Researcher: The target is the cold shock-like protein CspG: MSNSTTGLVKWFNEEKGFGFITQDNGGDDVFVHFRSITSDGFKTLAEGQKVSFEVEQGQKGLQAANVVAL

The starting nanobody, numbered sequentially along its chain: EVQLVESGGGLVQAGGSLRLFCAASGFTVSSRAMAWLRQAPGKRREWVALIYLLGDTDYADSVKDRFTISRDNAKNTVSLQMNSLKPEDTAIYFCARYIRGLNFLWGQGTQVTVSS

Predicted starting complex, target first:
Amino acid sequence: MSNSTTGLVKWFNEEKGFGFITQDNGGDDVFVHFRSITSDGFKTLAEGQKVSFEVEQGQKGLQAANVVAL
Amino acid sequence: EVQLVESGGGLVQAGGSLRLFCAASGFTVSSRAMAWLRQAPGKRREWVALIYLLGDTDYADSVKDRFTISRDNAKNTVSLQMNSLKPEDTAIYFCARYIRGLNFLWGQGTQVTVSS
């Protein structure tokens, strides 16, 4: 069962490997870690990048899973 | 002047192990995301292992659980421990420093040859 949504990368620190996504639906910002990005190689996102993702409840708040750059 | 000098390559039997070293000068390895890439004959350069600034690591699926990237901040080096080597691991291995936007600065490389 899919609960995919979309958003824009608010910021992503390429060398630390994490950042935040602003959801299109107006919900809370969602944490994204490089391990959740589905690309091969060095996993990075650019500020303002449109993405699709699933929202999960993590230890410190919302986190993204299965992040795909659009 | 920023330099990366790789060493530790050589000829090894399949199933064997090697440890590669990368000596950095002109910057500290703890201040940058660092990587190992490789290029096999007739193939494009591919990423092998990455260590992010805060110490998280990631690996290409083909080497996962066999290779380990690490940093030694006191010696200003990055290393790649390679276990259970296979002939398809034969390549020139490059140490690399991340710059931005998927661009790297890399050294001259060290040859690893794995015999069957």

Modeller: Every structure and every effect on binding here is a computer prediction, not a measurement.

Researcher: What does Ser31→Tyr do in the binder's CDR1? The serine only grazes target Glu15.

Modeller: Predicted binding is essentially unchanged, so the starting design remains the incumbent, the best so far. Tyrosine also just brushes Glu15, while binder Arg32 and Tyr98 lose their contacts with that glutamate. Position 31 seems too peripheral for a ring to add much.

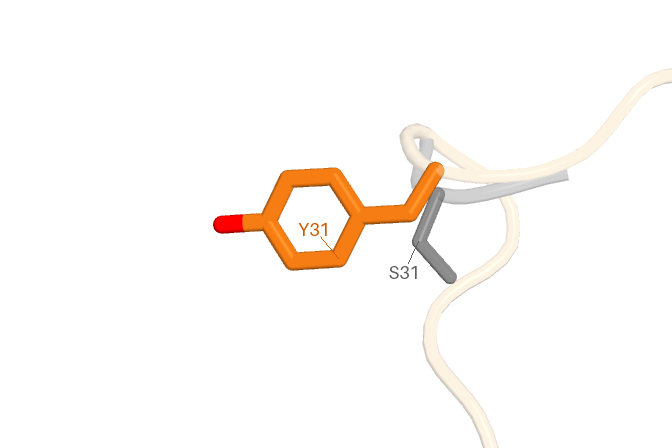
Ser31→Tyr has no target residue near enough to draw; close-ups show old side chains in gray, new ones in orange and target residues in blue. Here and below, any dashes link polar atoms that lie close in one sampled model; the text counts only contacts that most of the models share.

Researcher: How about Tyr52→Met + Asp58→Ile + Tyr98→Asn? In CDR2, Tyr52 lies against target Lys16, Gly17, Phe34 and Phe42 and hydrogen-bonds to the Lys43 backbone, while Asp58 touches Phe34 and forms a salt bridge with Lys43. Tyr98, in CDR3, hydrogen-bonds to target Glu14 and touches Glu15 and Phe42.

Modeller: This variant underperforms badly in silico, and no reliable complex emerges. Removing two rings and a charge pair together probably strips away too much, though no single swap can be blamed.

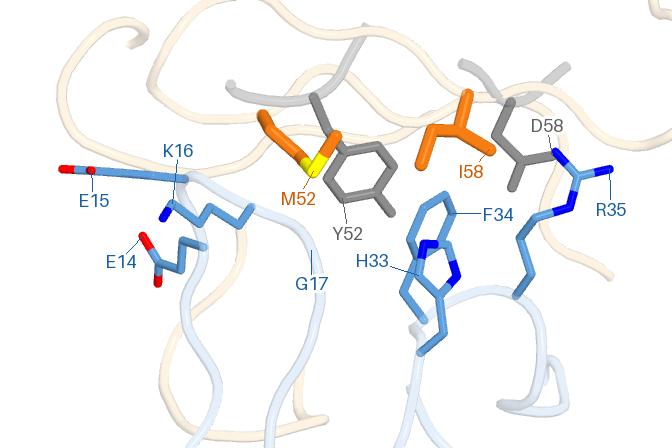
Tyr52→Met and Asp58→Ile, with target Glu14 to Gly17 and His33 to Arg35.

Researcher: And Arg32→Glu? That CDR1 arginine makes a salt bridge with target Glu15.

Modeller: Predicted affinity is lower, and the binder's placement becomes uncertain. The swap reverses the charge beside an acidic target loop, which likely turns attraction into repulsion.

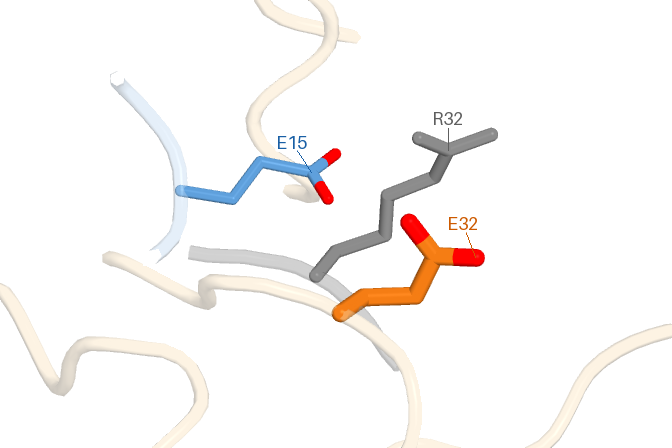
Arg32→Glu beside target Glu15.

Researcher: What about Tyr52→Val alone, at the residue that spans target Lys16, Gly17, Phe34, Phe42 and Lys43?

Modeller: Predicted binding is reduced, with no trustworthy arrangement to inspect. Valine is presumably too short to fill that space, and its side chain cannot hydrogen-bond.

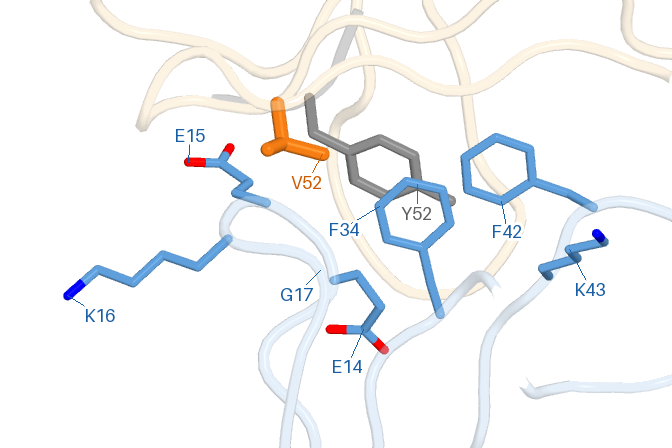
Tyr52→Val amid target Glu14 to Gly17, Phe34, Phe42 and Lys43.

Researcher: Consider Arg32→Tyr + Leu54→Asp + Gly101→Arg. Arg32 pairs with target Glu15, CDR2's Leu54 rests against target Lys16 and Phe18, and the backbone of CDR3's Gly101 hydrogen-bonds to target Glu14.

Modeller: The combination underperforms in silico and yields no dependable structure. Losing a salt bridge or putting a charge at a hydrophobic contact could each hurt, but the three effects cannot be separated.

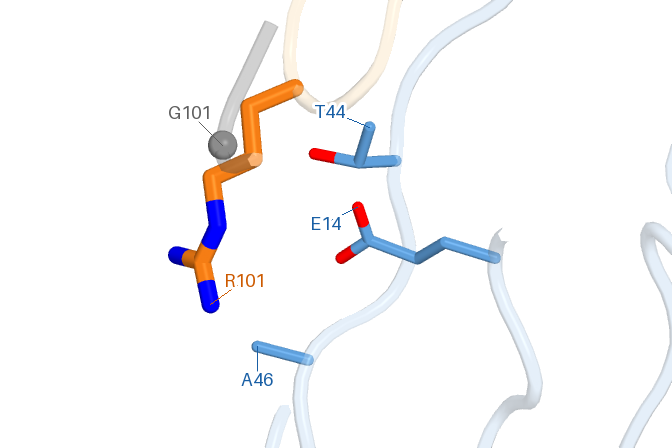
Gly101→Arg with target Glu14, Thr44 and Ala46.

Researcher: What if Tyr52→Arg replaces the ring that sits among target Gly17, Phe34 and Phe42?

Modeller: Predicted affinity is about level, and the incumbent stays. Arginine keeps those contacts and hydrogen-bonds to the target backbone at Glu14 and Lys43. Binder Trp47 gains target Phe42, while binder Leu54 lets go of Lys16 and Phe18, and binder Tyr98 of Glu15. Unlike valine, arginine is long, with a flat hydrogen-bonding tip, which may let it stand in for tyrosine.

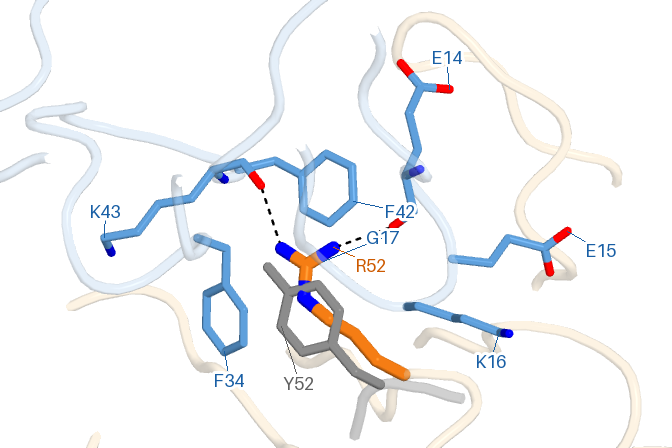
Tyr52→Arg amid target Glu14 to Gly17, Phe34, Phe42 and Lys43.

Researcher: What happens with Leu53→Glu? This CDR2 leucine leans on target Glu15 and Lys16, and shares a backbone-to-backbone hydrogen bond with Glu15.

Modeller: Predicted binding is sharply reduced, and the complex cannot be modelled with confidence. Glutamate likely gives up hydrophobic contact while crowding a negative charge against target Glu15.

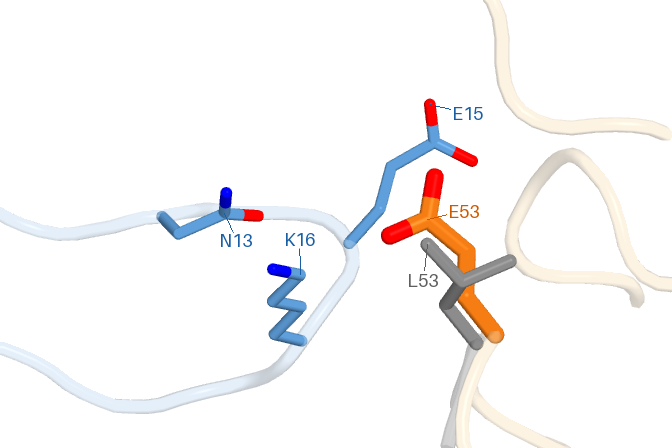
Leu53→Glu laid onto the incumbent's pose, with target Asn13, Glu15 and Lys16.

Researcher: And Arg100→Lys in CDR3, where the arginine hardly reaches target Glu14?

Modeller: It makes no real difference in silico, so it is not kept. Lysine has the same charge and the same glancing contact, which probably explains the tie.

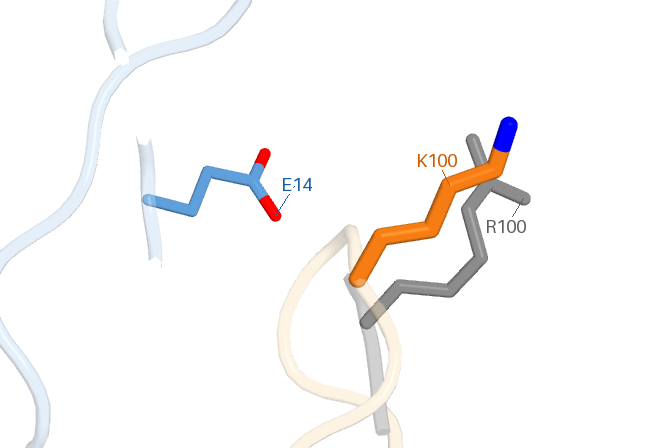
Arg100→Lys near target Glu14.

Researcher: How does Leu102→Arg fare? The leucine, also in CDR3, lies against target Phe42.

Modeller: Predicted affinity is higher, and this variant becomes the incumbent. Arginine hydrogen-bonds to target Thr44 and to the backbone of Phe42. The edge of this hydrophobic patch offers polar partners, and a long hydrogen-bond donor can apparently use them where leucine cannot.

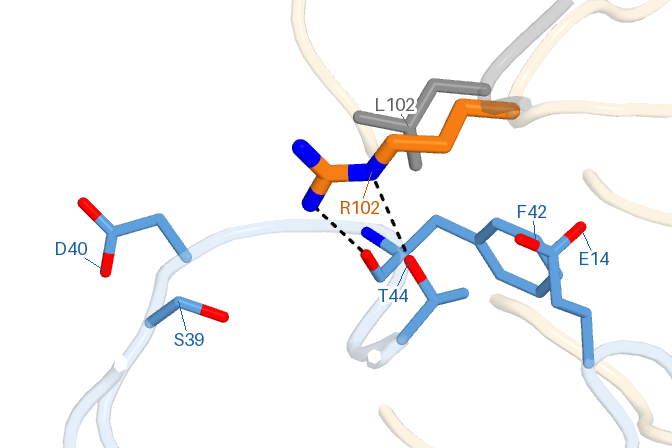
Leu102→Arg with target Glu14, Ser39, Asp40, Phe42 and Thr44.

Researcher: On that incumbent, what about Arg32→Val + Asp58→Thr + Tyr98→Glu? The old residues pair with target Glu15, pair with Lys43 beside Phe34, and span Glu14, Glu15 and Phe42, respectively.

Modeller: Predicted affinity is far lower, with no credible binding geometry. Both salt-bridging side chains are gone, and an acid replaces a ring beside two target glutamates. Any of these could contribute.

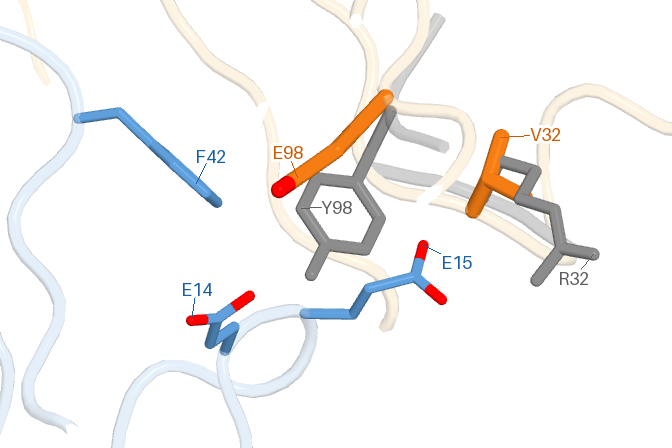
Tyr98→Glu and Arg32→Val laid onto the incumbent's pose, with target Glu14, Glu15 and Phe42.

Researcher: What does Leu54→Phe do? In the incumbent, this leucine touches only target Lys16.

Modeller: It underperforms in silico. The ring keeps Lys16 and reaches target Phe18, and binder Arg102 settles against target Phe42. Those added contacts don't explain the loss, and they show that touching more of the target need not help.

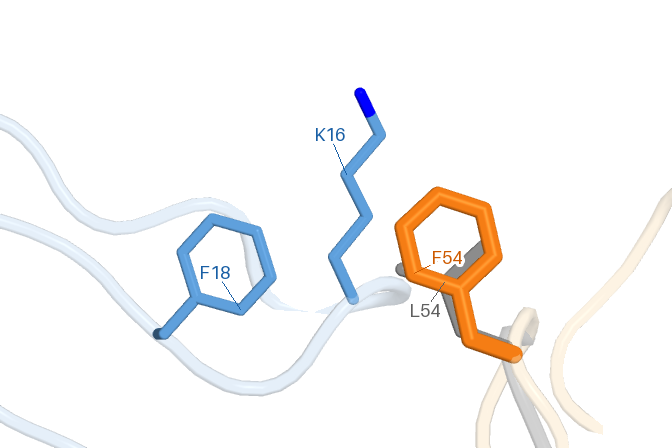
Leu54→Phe beside target Lys16 and Phe18.

Researcher: And Leu54→Trp, at that same contact with target Lys16?

Modeller: Predicted binding drops steeply, and the binder has no well-defined position. With tryptophan faring worse than phenylalanine, and both worse than leucine, the site seems to tolerate extra bulk poorly.

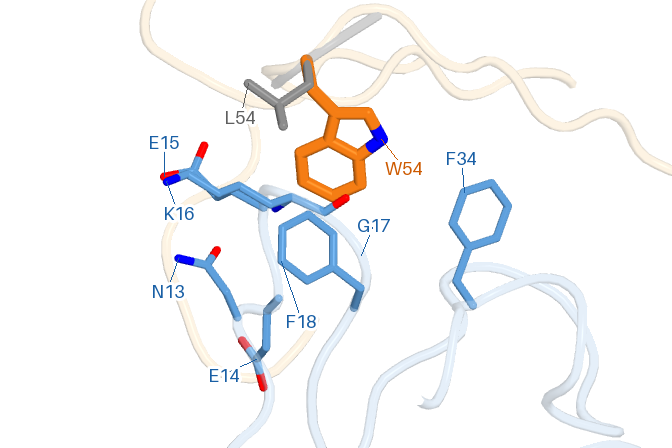
Leu54→Trp laid onto the incumbent's pose, with target Asn13 to Phe18 and Phe34.

Researcher: How about Asp58→Phe? The aspartate sits against target Phe34 and pairs with Lys43.

Modeller: Here predicted affinity is lower. The ring lies along target Lys43, but the salt bridge and the Phe34 contact disappear. Nonpolar contact with the lysine seems a poor substitute for matching its charge.

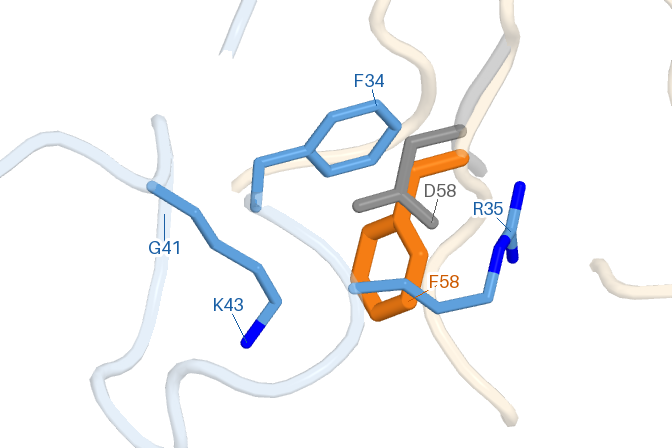
Asp58→Phe with target Phe34, Arg35, Gly41 and Lys43.

Researcher: What about Ala33→Leu in CDR1? The alanine touches target Glu15 and hydrogen-bonds to it through its own backbone.

Modeller: This variant outperforms the incumbent in silico and replaces it. Leucine keeps both interactions and extends to target Phe42, probably filling hydrophobic space that alanine leaves open. The gain comes even though binder Tyr52 loses its Phe42 contact and its bond to the Lys43 backbone, and binder Gly101 loses its bond to Glu14.

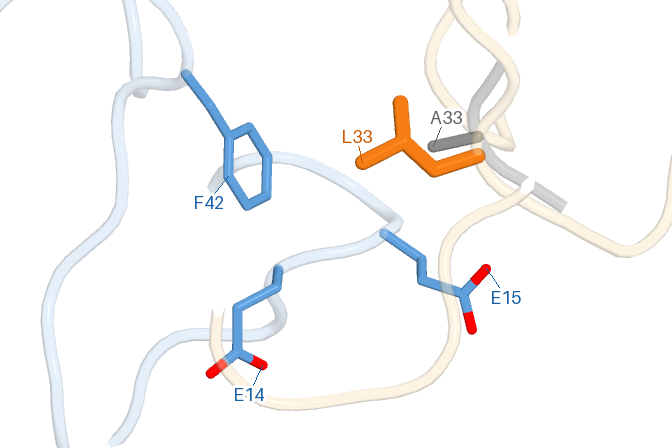
Ala33→Leu with target Glu14, Glu15 and Phe42.

Researcher: With Leu33 and Arg102 in place, what does Phe104→Thr do? This CDR3 ring meets target Phe42.

Modeller: Predicted binding is greatly reduced, and no convincing complex forms. Small, polar threonine probably leaves a gap in the hydrophobic cluster around that target ring.

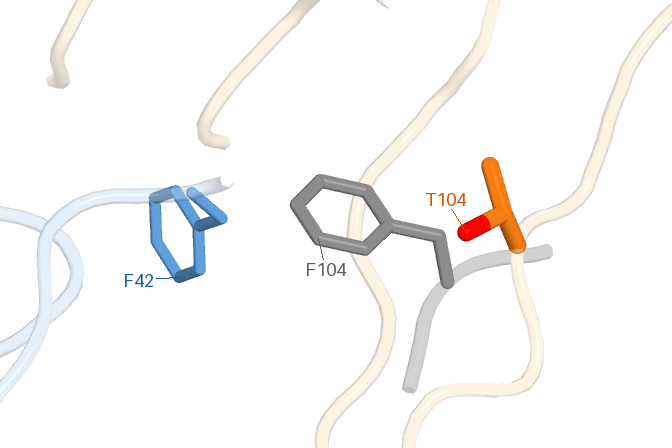
Phe104→Thr beside target Phe42.

Researcher: And Leu53→Tyr, where leucine lies against target Glu15 and Lys16 and bonds to the Glu15 backbone?

Modeller: The variant falls far behind in silico. Tyrosine retains both contacts and the backbone bond, so these offer no explanation. Taken with the glutamate result, it suggests a preference for a moderately sized aliphatic side chain.

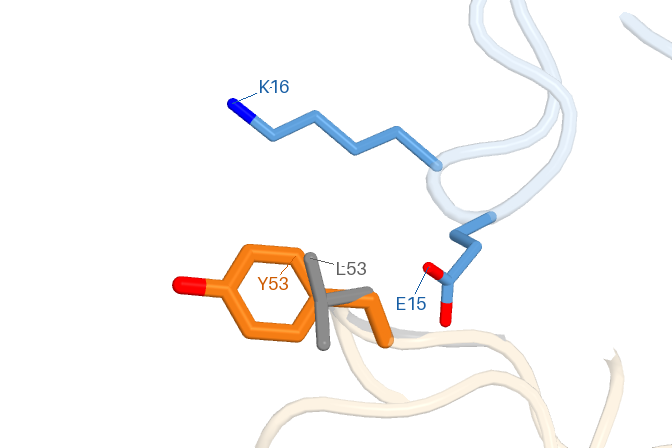
Leu53→Tyr beside target Glu15 and Lys16.

Researcher: What about Phe104→Tyr, adding a hydroxyl to the ring that meets target Phe42?

Modeller: Predicted affinity is much lower. Tyrosine only skims Phe42. Binder Tyr52 regains that ring, but other contacts go: binder Leu54 with target Phe18, binder Asp56's hydrogen bond to target His33, and binder Tyr98 with target Glu15. The hydroxyl may fit poorly in a nonpolar spot and shift the whole interface.

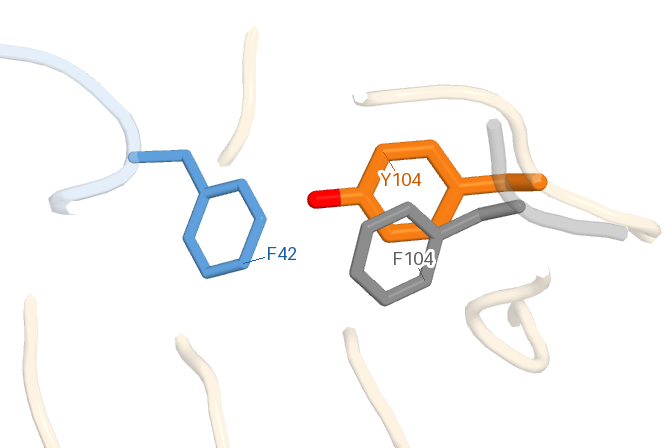
Phe104→Tyr beside target Phe42.

Researcher: How does Asp58→Asn compare, given the aspartate's contact with target Phe34 and salt bridge with Lys43?

Modeller: Predicted binding is reduced. Asparagine keeps Phe34 and hydrogen-bonds to the target's Gly41 backbone, but the salt bridge is lost. Since the shape is nearly identical, the negative charge is probably what matters, consistent with the phenylalanine result.

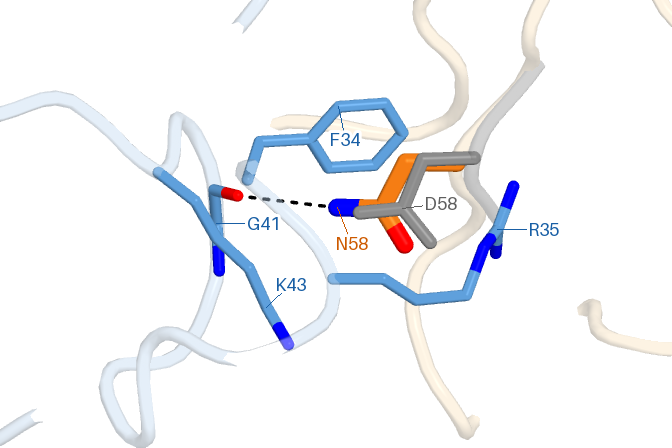
Asp58→Asn with target Phe34, Arg35, Gly41 and Lys43.

Researcher: And Leu50→Phe + Leu53→Ile + Gly101→Arg? Leu50, in CDR2, touches target Phe42. Leu53 has its contacts with target Glu15 and Lys16, and Gly101 now only grazes Phe42.

Modeller: Predicted binding is improved, and all three swaps enter the incumbent. Phe50 covers target Gly41 as well as Phe42. Ile53 keeps the Glu15 contact and backbone bond but leaves Lys16, and Arg101 just brushes target Glu14. Broader hydrophobic cover and added positive charge near the acidic loop are plausible reasons, but no swap is isolated. Gly101→Arg also appears in an earlier combination that underperforms in silico.

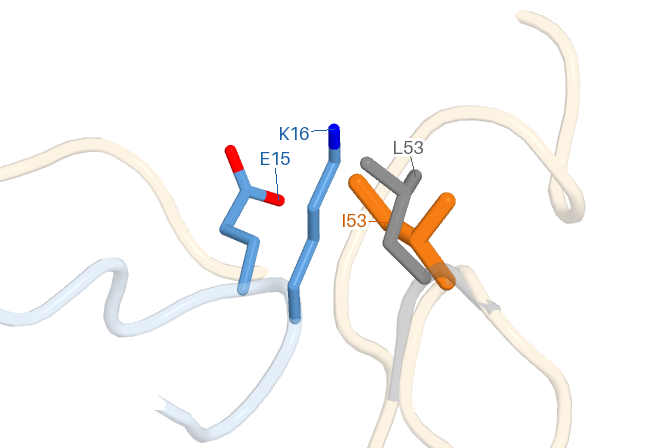
Leu53→Ile beside target Glu15 and Lys16.

Researcher: Which design is best overall?

Modeller: That incumbent, with Ala33→Leu + Leu50→Phe + Leu53→Ile + Gly101→Arg + Leu102→Arg. Its interface is confidently modelled, and its predicted affinity is far higher than the starting design's.

Its sequence is: EVQLVESGGGLVQAGGSLRLFCAASGFTVSSRLMAWLRQAPGKRREWVAFIYILGDTDYADSVKDRFTISRDNAKNTVSLQMNSLKPEDTAIYFCARYIRRRNFLWGQGTQVTVSS

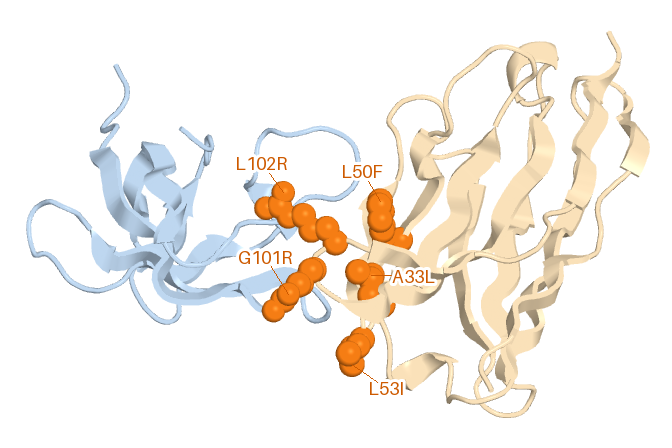
The whole final complex, with the target in pale blue, the binder in pale orange and side chains that differ from the start as orange spheres.

Researcher: So what does this target want from a binder?

Modeller: The predictions favor a close hydrophobic fit around target Phe42, supplied by binder Leu33, framework Trp47, Phe50, Tyr98 and Phe104. Leucine does better than alanine at 33, and 104 strongly prefers phenylalanine to threonine or tyrosine.

They also favor complementary charges around that core. Binder Arg32 pairs with target Glu15, and binder Asp58 with target Lys43. Binder Arg102, in the final model, forms a salt bridge with target Glu14 while lying against Phe42 and Thr44.

In CDR2, position 52 suits a long, flat-ended side chain, tyrosine or arginine, against target Gly17 and Phe34. Positions 53 and 54 suit moderately sized aliphatic residues beside target Glu15 and Lys16. Binder Asp56 and the Thr57 backbone hydrogen-bond to target His33 and Arg35, though neither position is varied.

The changes to avoid, by these predictions, are acids at binder positions 32 and 53, aromatic rings at 53 and 54, a short side chain at 52, loss of the charge at 58, and a hydroxyl at 104.